# A nanobody interface with yeast sister chromatid cohesion protein 1

Target, from Saccharomyces cerevisiae sister chromatid cohesion protein 1: MASKAIVQMAKILRKELSEEKEVIFTDVLKSQANTEPENITKREASRGFFDILSLATEGCIGLSQTEAFGNIKIDAKPALFERFI

Starting nanobody: QVQLQESGGGLVQAGGSLRLSCAASGSTSNIIVMGWYRQAPGKEREFVAGINSEGDTVYADSVKGRFTISRDNDTVYLQMNSLKPEDTAVYYCAAFVLGSGRSRNVMRYWGQGTQVTVSS

Folding the sequences together gives this model.
């Protein structure tokens, strides 16, 4: 069962990944919070990242990070456009 | 600068149980998620379970109902019940740490891994 938060995250990602092959997690947070990254609280970032993990476990997105301190990148899988509508 | 130390792996017969532990040390105040991944021989590392700082949990479908992740401060546990041969893998603890800088990058740290072997 999908939470309202995961449904909202999926909606954001469908829009952004329809225009770009991949997106960066912090840019998604910026869109969700409608503010600059430094104004995003730890709680908001923690929630947002957890929703991203949840979508990844559902097979909706891929997550990649080339190095331990690099950007976390998100790419779409077909299920993103089929689930959590 | 987070260090992760796993323990609790071993050999168990199918249907048995194991409990994995992962202690985080170092600069732990900005850990936002801790979790477990696993990697079977010849396969890619896959997500198993995660827990955030508020106690919310997420599980891969293959382990729901059998595995339970929990947290006590900077130590996370994975209780693995009703183990199957398919659960055989090296289990890695992971910690996701929110950067304090302007970019708010998330940094990922891995433990060394602990072997879990389930025999039929």
């Amino acid at each position: 069962m999908a939470s309202k938060a995961i449904v909202q995250m999926a909606k954001i990602l469908r829009k952004e990944l329809s225009e770009e092959k991949e997106v960066i997690f912090t840019d998604v947070l910026k869109s969700q919070a409608n503010t600059e990254p430094e104004n995003i609280t730890k709680r908001e970032a923690s929630r947002g990242f957890f929703d991203i993990l949840s979508l990844a476990t559902e097979g909706c997105i891929g997550l990649s990070q080339t190095e331990a301190f690099g950007n976390i990148k998100i790419d779409a899988k077909p299920a993103l456009f089929e689930r959590f509508i | 600068q987070v260090q992760l130390q796993e323990s609790g792996g071993g050999l168990v017969q199918a249907g048995g149980s194991l409990r994995l532990s992962c202690a985080a040390s170092g600069s732990t105040s900005n850990i936002i998620v801790m979790g477990w991944y696993r990697q079977a021989p010849g396969k890619e590392r896959e997500f198993v379970a995660g827990i955030n700082s508020e106690g919310d949990t997420v599980y891969a479908d293959s382990v729901k109902g059998r595995f339970t992740i929990s947290r006590d401060n900077d130590t996370v546990y994975l209780q693995m019940n009703s183990l199957k041969p398919e659960d055989t893998a090296v289990y890695y603890c992971a910690a996701f740490v929110l950067g304090s800088g302007r970019s708010r990058n998330v940094m990922r740290y891995w433990g060394q891994g602990t072997q879990v072997t389930v025999s039929s």

The site centred on a target helix presenting Ala45, Ser46, Phe49, Phe50, Leu53 and Thr57, which all three of the binder's CDR loops touched. CDR3 also reached target Pro37 to Ile40, and a patch around target Gln65 and Phe69. Both chains are numbered sequentially, without an antibody numbering scheme, and every substitution was made in the binder.

All structures and binding outcomes here were predicted by computation, and none came from an assay. Each step was built on and compared with the baseline, the best design up to that point.

## The central helix and its flanks

Step 1 changed Asn52 to Tyr, Phe96 to Trp and Leu98 to Gln, at positions that had rested on target Phe50, Phe49 and Ala45, respectively. Predicted affinity fell sharply, and the variant could not be placed reliably. The larger rings may have crowded the helix, but no single substitution could be blamed.

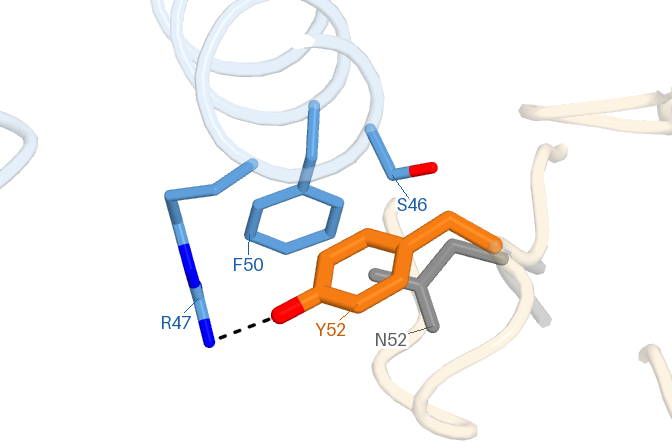
Binder Asn52 to Tyr, with the old side chain gray, the new one orange, and target Ser46, Arg47 and Phe50 blue. The close-ups each come from a single predicted structure, whose polar contacts are dashed; the discussion ignores those that don't recur across predictions.

Step 2 changed only Leu98, which touched target Ala45, to Phe. Predicted affinity was essentially unchanged, so Leu stayed. The ring spread over target Ile40, Thr41, Lys42 and Ala45. Elsewhere, binder Arg104 gained a hydrogen bond to the backbone of target Pro37, while binder Glu54 stopped packing against target Arg43. These shifts may have offset one another.

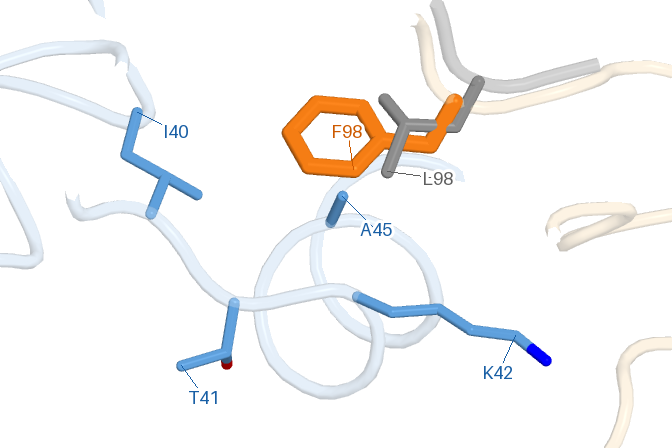
Binder Leu98 to Phe beside target Ile40, Thr41, Lys42 and Ala45.

Step 3 took the same neighbour of target Ala45, Leu98, to Ile. The variant scored about level with the baseline and was not kept. Ile touched target Lys42 as well as Ala45, suggesting a position that accepted several hydrophobic shapes without rewarding extra contact.

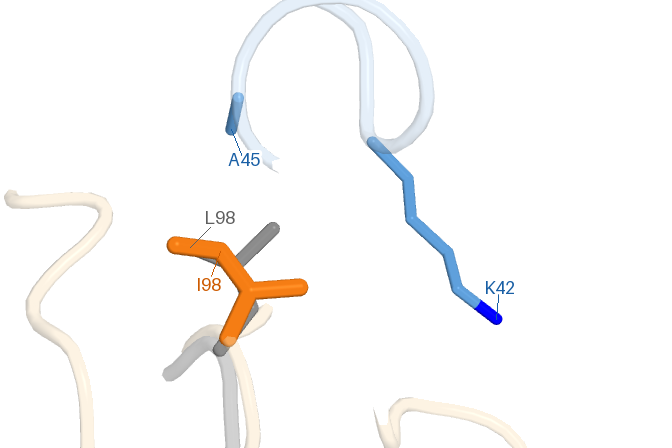
Binder Leu98 to Ile with target Lys42 and Ala45.

Step 4 combined Asn52 to Trp, Val58 to Asp and Ser103 to Leu. Asn52 had met target Phe50, Val58 had covered target Phe50, Ser54 and Thr57, and Ser103 had grazed target Thr26 and Pro37. The set was predicted to destabilize the complex severely, leaving no trustworthy structure. Bulk at 52 or a charge against the aromatic surface at 58 could have been responsible.

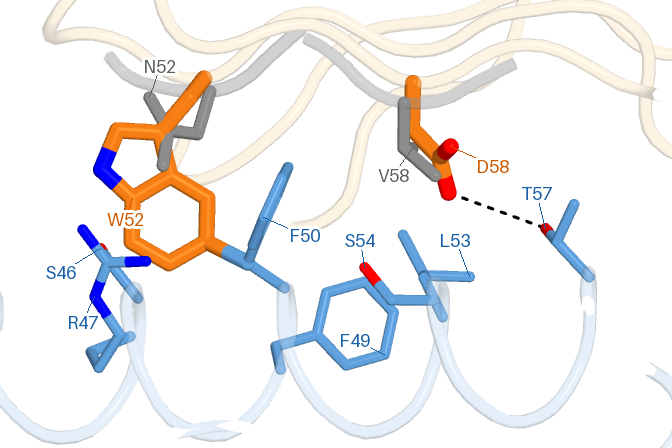
Binder Asn52 to Trp and Val58 to Asp around target Phe50, Ser54 and Thr57.

In step 5, the substitutions were Ile32 to Gln, Arg102 to Val and Tyr109 to Val. Ile32 had lain against target Ser46 and Phe49, Arg102 had formed a salt bridge with target Glu38, and Tyr109 had leaned on target Phe69. The variant scored far below the baseline, with no dependable binding mode. Poorer nonpolar cover for both target rings was one possible cause.

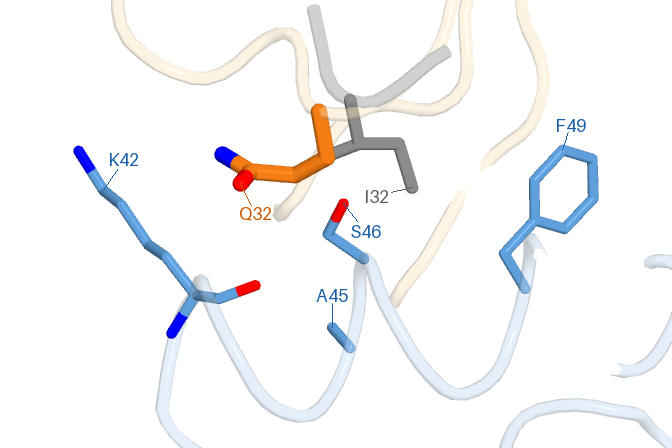
Binder Ile32 to Gln near target Lys42, Ala45, Ser46 and Phe49.

Step 6 introduced Val58 to Gly, Leu98 to Tyr and Arg102 to Ser, altering the contacts with the target's Phe50 patch, Ala45 and Glu38, respectively. Predicted affinity decreased. Gly58 only brushed target Phe50, Tyr98 still met target Ala45, and Ser102 had no lasting partner. Binder Arg104 also lost its hydrogen bond to the backbone of target Ile40. Removing the side chain at 58 plausibly contributed.

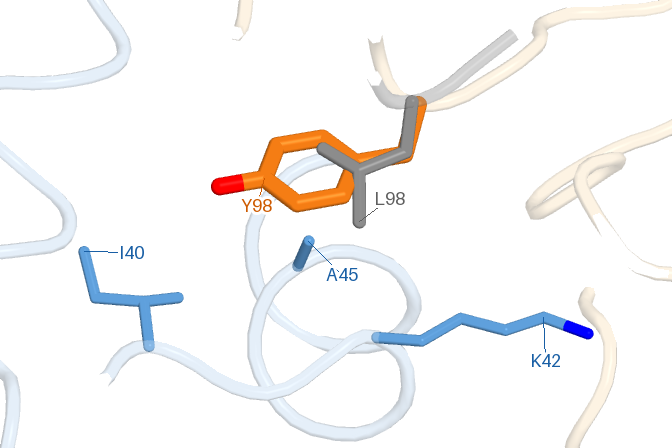
Binder Leu98 to Tyr beside target Ile40, Lys42 and Ala45.

Step 7 changed Gly50 to Asp, Ser53 to Ile and Asn105 to Lys. All had made only glancing contact: Gly50 with target Phe50, Ser53 with target Ser46, and Asn105 with target Thr26, Phe69 and Asn71. The combination was expected to hurt binding. Ile53 settled against target Lys42 and Ser46, but Asp50 and Lys105 barely engaged, and binder Val58 lost target Ser54. Placing a carboxylate near target Phe50 and Leu53 may have carried a desolvation cost.

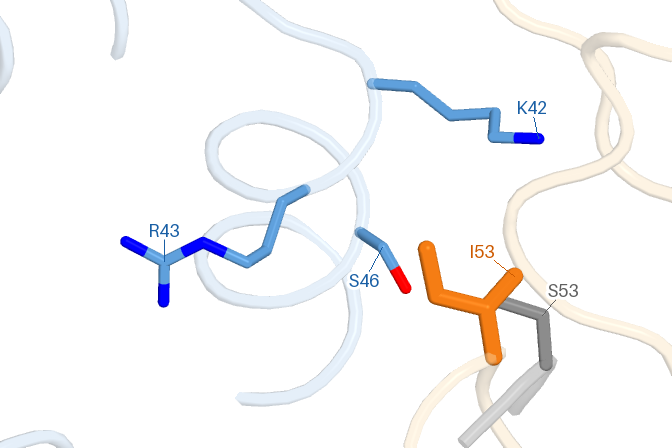
Binder Ser53 to Ile with target Lys42, Arg43 and Ser46.

Step 8 made Ser103 to Asn, Arg104 to Ile and Tyr109 to Phe. Ser103 had skimmed target Thr26 and Pro37, Arg104 had touched target Pro37 and bonded to the Ile40 backbone, and Tyr109 had met target Phe69. Predicted affinity held about steady, and the starting design remained the baseline. Asn103 found no stable contact, Ile104 lay against target Glu38 and Ile40, and Phe109 kept target Phe69. New packing may have compensated for the lost hydrogen bond.

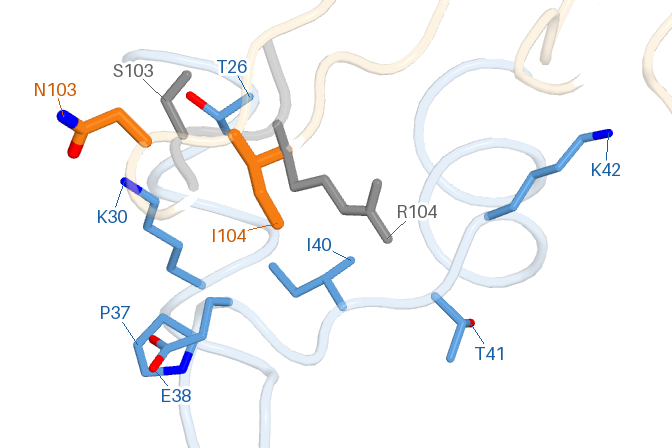
Binder Arg104 to Ile and Ser103 to Asn near target Thr26, Pro37, Glu38 and Ile40.

## Around target Phe50, Leu53 and Asn71

Step 9 changed Val58, seated on target Phe50, Ser54 and Thr57, to Ile. Predicted affinity rose, and this variant became the baseline. Ile kept those partners and reached target Leu53, so its extra carbon probably filled spare hydrophobic space. Binder Asn30 gained a hydrogen bond to target Lys42 and binder Val33 reached target Phe50, although binder Glu54 lost packing with target Arg43 and binder Arg108 lost a backbone bond to target Ala68.

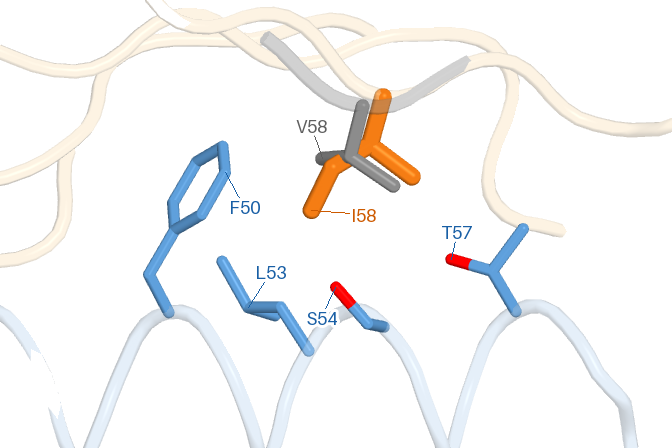
Binder Val58 to Ile against target Phe50, Leu53, Ser54 and Thr57.

Step 10 combined Leu98 to Gly, Arg102 to Ser and Asn105 to Arg. In this baseline, Leu98 touched target Lys42 and Ala45, Arg102 paired with target Glu38, and Asn105 hydrogen-bonded to target Asn71. A large decrease in predicted affinity followed, and the binder's placement became uncertain. Disturbing several CDR3 contacts together may have left the loop poorly supported.

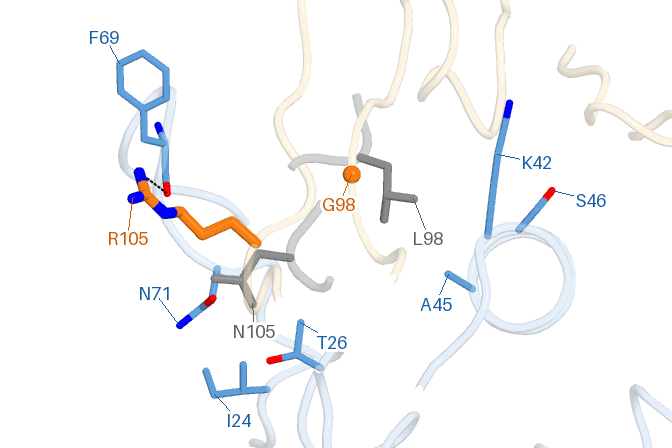
Binder Asn105 to Arg and Leu98 to Gly with target Lys42, Ala45, Phe69 and Asn71.

In step 11, Val33, which contacted target Phe49, Phe50 and Leu53, went to Leu. This was predicted to stabilize the complex and was carried forward. Leu33 retained only target Phe49 and Leu53, but new hydrogen bonds joined the binder's Ile32 backbone to target Ser46, and binder Asn105 to the target's Phe69 backbone. Binder Asn30 lost its bond to target Lys42, and binder Val106 left target Phe49. The longer side chain may have seated the loops better despite having fewer partners itself.

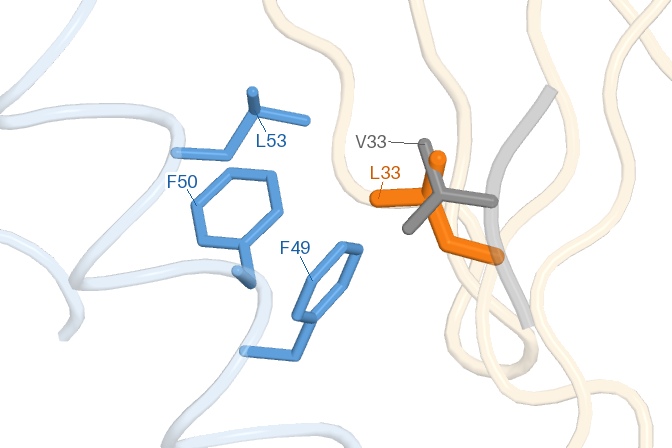
Binder Val33 to Leu beside target Phe49, Phe50 and Leu53.

Step 12 brought Ile58 to Tyr, Phe96 to Ala and Asn105 to Gly. The old residues had engaged the target's Phe50 patch, Phe49 and Phe69 backbone, respectively. Predicted affinity fell steeply, and no credible complex emerged. Tyr may have been too large for its space or Ala too small to cover target Phe49, while Gly could have loosened CDR3.

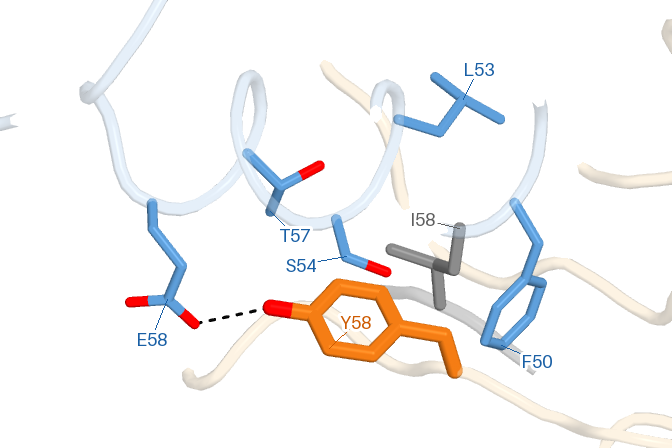
Binder Ile58 to Tyr near target Phe50, Leu53, Ser54, Thr57 and Glu58.

## The Phe69 loop, the Glu38 edge and the helix face

Step 13 changed Ser29 to Gln, Arg104 to Phe and Arg108 to Trp. The Ser29 backbone had bonded to target Lys42. Arg104 had touched target Pro37 and Glu38 and bonded to Ile40, while Arg108 had bonded to the backbone at target Gln65 and Ala68. The variant scored below the baseline. Gln29 preserved its bond, but the rings offered only packing, Phe104 with target Ile40 and Trp108 with target Gln65 and Ile72. That probably failed to repay the lost hydrogen bonds.

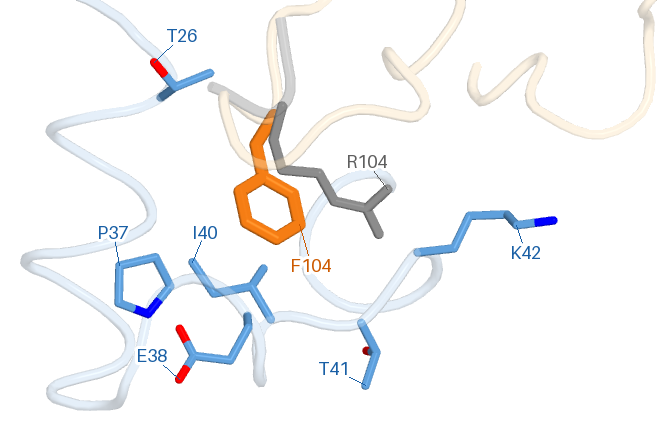
Binder Arg104 to Phe with target Pro37, Glu38 and Ile40.

Step 14 took Met107, a neighbour of target Phe69, to Phe. Predicted affinity decreased, so the baseline stood. Phe107 still met target Phe69, but binder Asn105 lost its hydrogen bond to that residue's backbone. The rigid ring may have fitted these surroundings less easily than flexible Met.

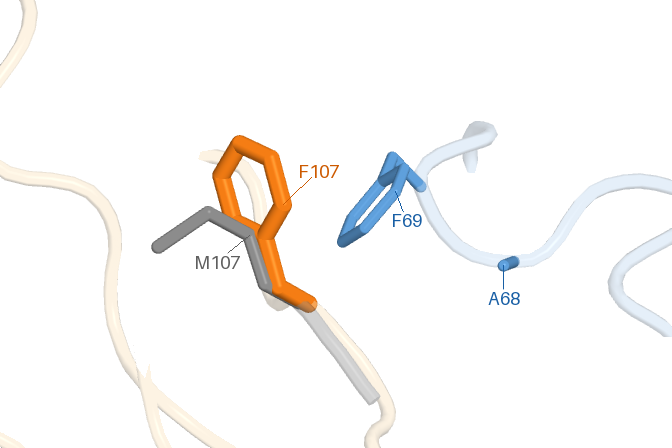
Binder Met107 to Phe beside target Ala68 and Phe69.

Step 15 combined Thr57 to Leu, Ile58 to Leu and Arg102 to Ile. Binder Thr57 had grazed target Phe50, Ile58 had covered the patch around that ring, and Arg102 had shared a backbone hydrogen bond with target Glu38. Predicted affinity increased, and all three entered the baseline. Leu57 and Leu58 kept their predecessors' contacts, while Ile102 had no consistent partner. Binder Asn52 and the backbone of binder Ser53 gained hydrogen bonds to target Ser46, suggesting a better-seated CDR2, though the credit could not be divided.

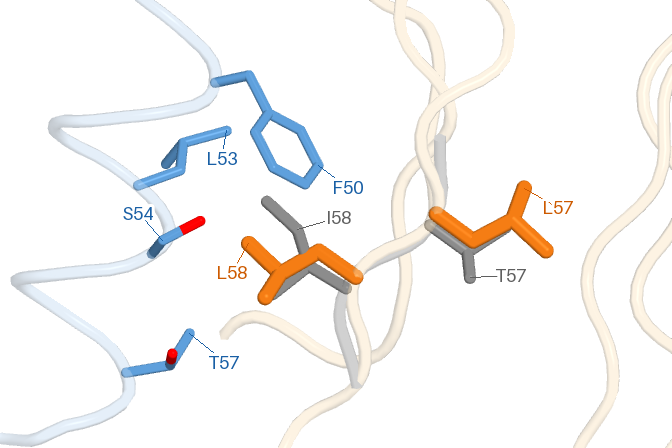
Binder Ile58 to Leu and Thr57 to Leu with target Phe50, Leu53, Ser54 and Thr57.

Step 16 introduced Leu33 to Lys, Leu58 to Tyr and Phe96 to Ile. Leu33 had touched target Phe49 and Leu53, Leu58 the target's Phe50 patch, and Phe96 target Phe49. Together they were expected to hurt binding badly, and the modelled arrangement was unreliable. A buried charge at 33 and crowding at 58 were plausible causes, neither tested alone.

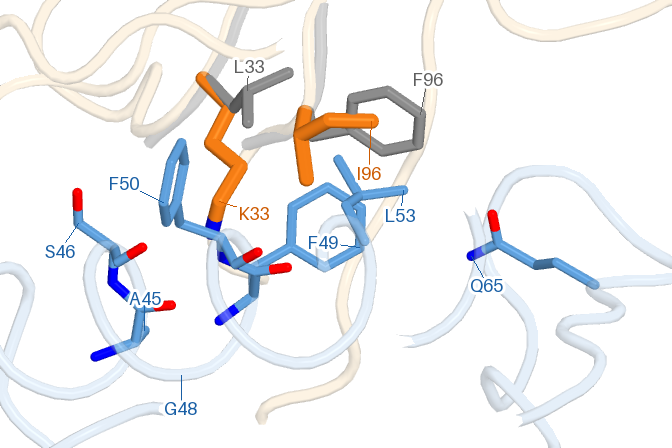
Binder Leu33 to Lys and Phe96 to Ile, overlaid on the baseline's pose, near target Phe49, Phe50 and Leu53.

Step 17 changed Phe96 to Ile, Met107 to Phe and Tyr109 to Leu. Phe96 had rested on target Phe49 and the other two on target Phe69. The variant scored above the baseline and replaced it. Each new residue kept the same partner. Binder Glu54 gained a salt bridge to target Arg47, and binder Leu98 and Val106 reached target Lys42 and Thr26, respectively. Binder Val106 and Arg108 each lost a hydrogen bond to target Gln65, and Val106 stopped packing against target Ile72. Phe107 had been unfavourable alone, so smaller residues at 96 and 109 may have made room for it, but the contacts did not settle this.

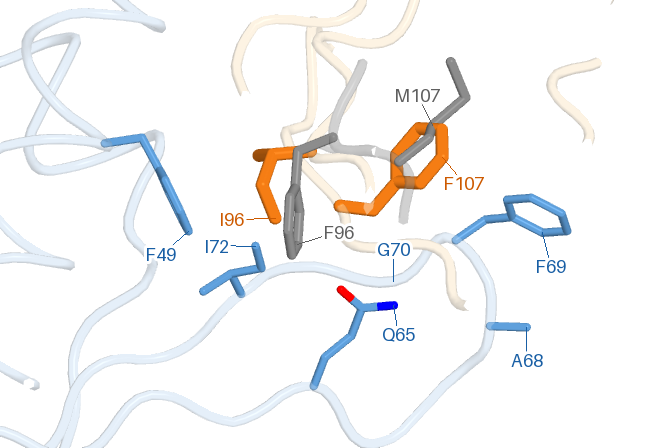
Binder Met107 to Phe and Phe96 to Ile with target Phe49, Gln65, Phe69 and Ile72.

## The whole interface

The best design came from step 17: QVQLQESGGGLVQAGGSLRLSCAASGSTSNIILMGWYRQAPGKEREFVAGINSEGDLLYADSVKGRFTISRDNDTVYLQMNSLKPEDTAVYYCAAIVLGSGISRNVFRLWGQGTQVTVSS

It carried Val33 to Leu, Thr57 to Leu, Val58 to Leu, Phe96 to Ile, Arg102 to Ile, Met107 to Phe and Tyr109 to Leu. Its predicted affinity was far above that of the starting nanobody, and its interface was modelled with confidence.

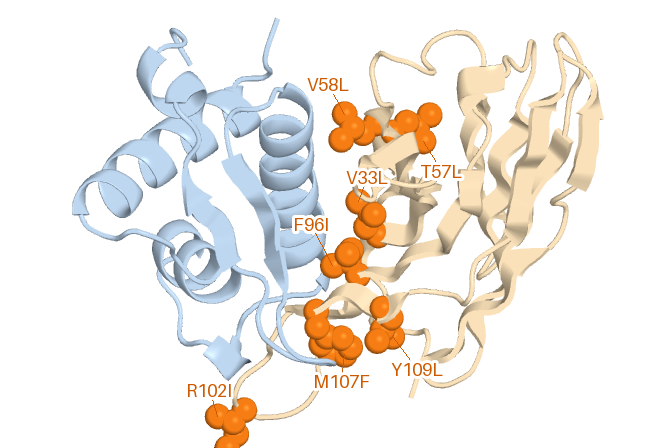
The final complex, with the target pale blue, the binder pale orange and side chains that differ from the start as orange spheres.

The predictions favoured medium-sized, branched hydrophobic side chains over target Phe49, Phe50 and Leu53. The clearest evidence was for Leu at binder position 33 and Ile at 58, each tested alone. Leu58 and Ile96 were favoured within combinations, and binder Ile32 and framework Phe47 completed the cover.

Around that core, the preferred model used small polar residues, binder Asn52 and Ser53, to bond with target Ser46, and acidic Glu54 to pair with target Arg43 and Arg47. In CDR3, Val106 lay against target Phe25 and Thr26, while hydrophobic residues at 107 and 109 covered target Phe69, with Phe107 favoured only alongside Ile96 and Leu109. Binder position 98 accepted Leu, Ile or Phe about equally, and 102 did not need a charge.

The predictions argued against charged or polar replacements facing the hydrophobic core at binder 32, 33, 50 and 58, large rings at 52 and 58, stripping the side chain at 58, 96 or 98, and trading both Arg104 and Arg108 for aromatics. Because these warnings all came from combined substitutions, they were less certain than the preference for closely fitted aliphatic side chains at 33 and 58.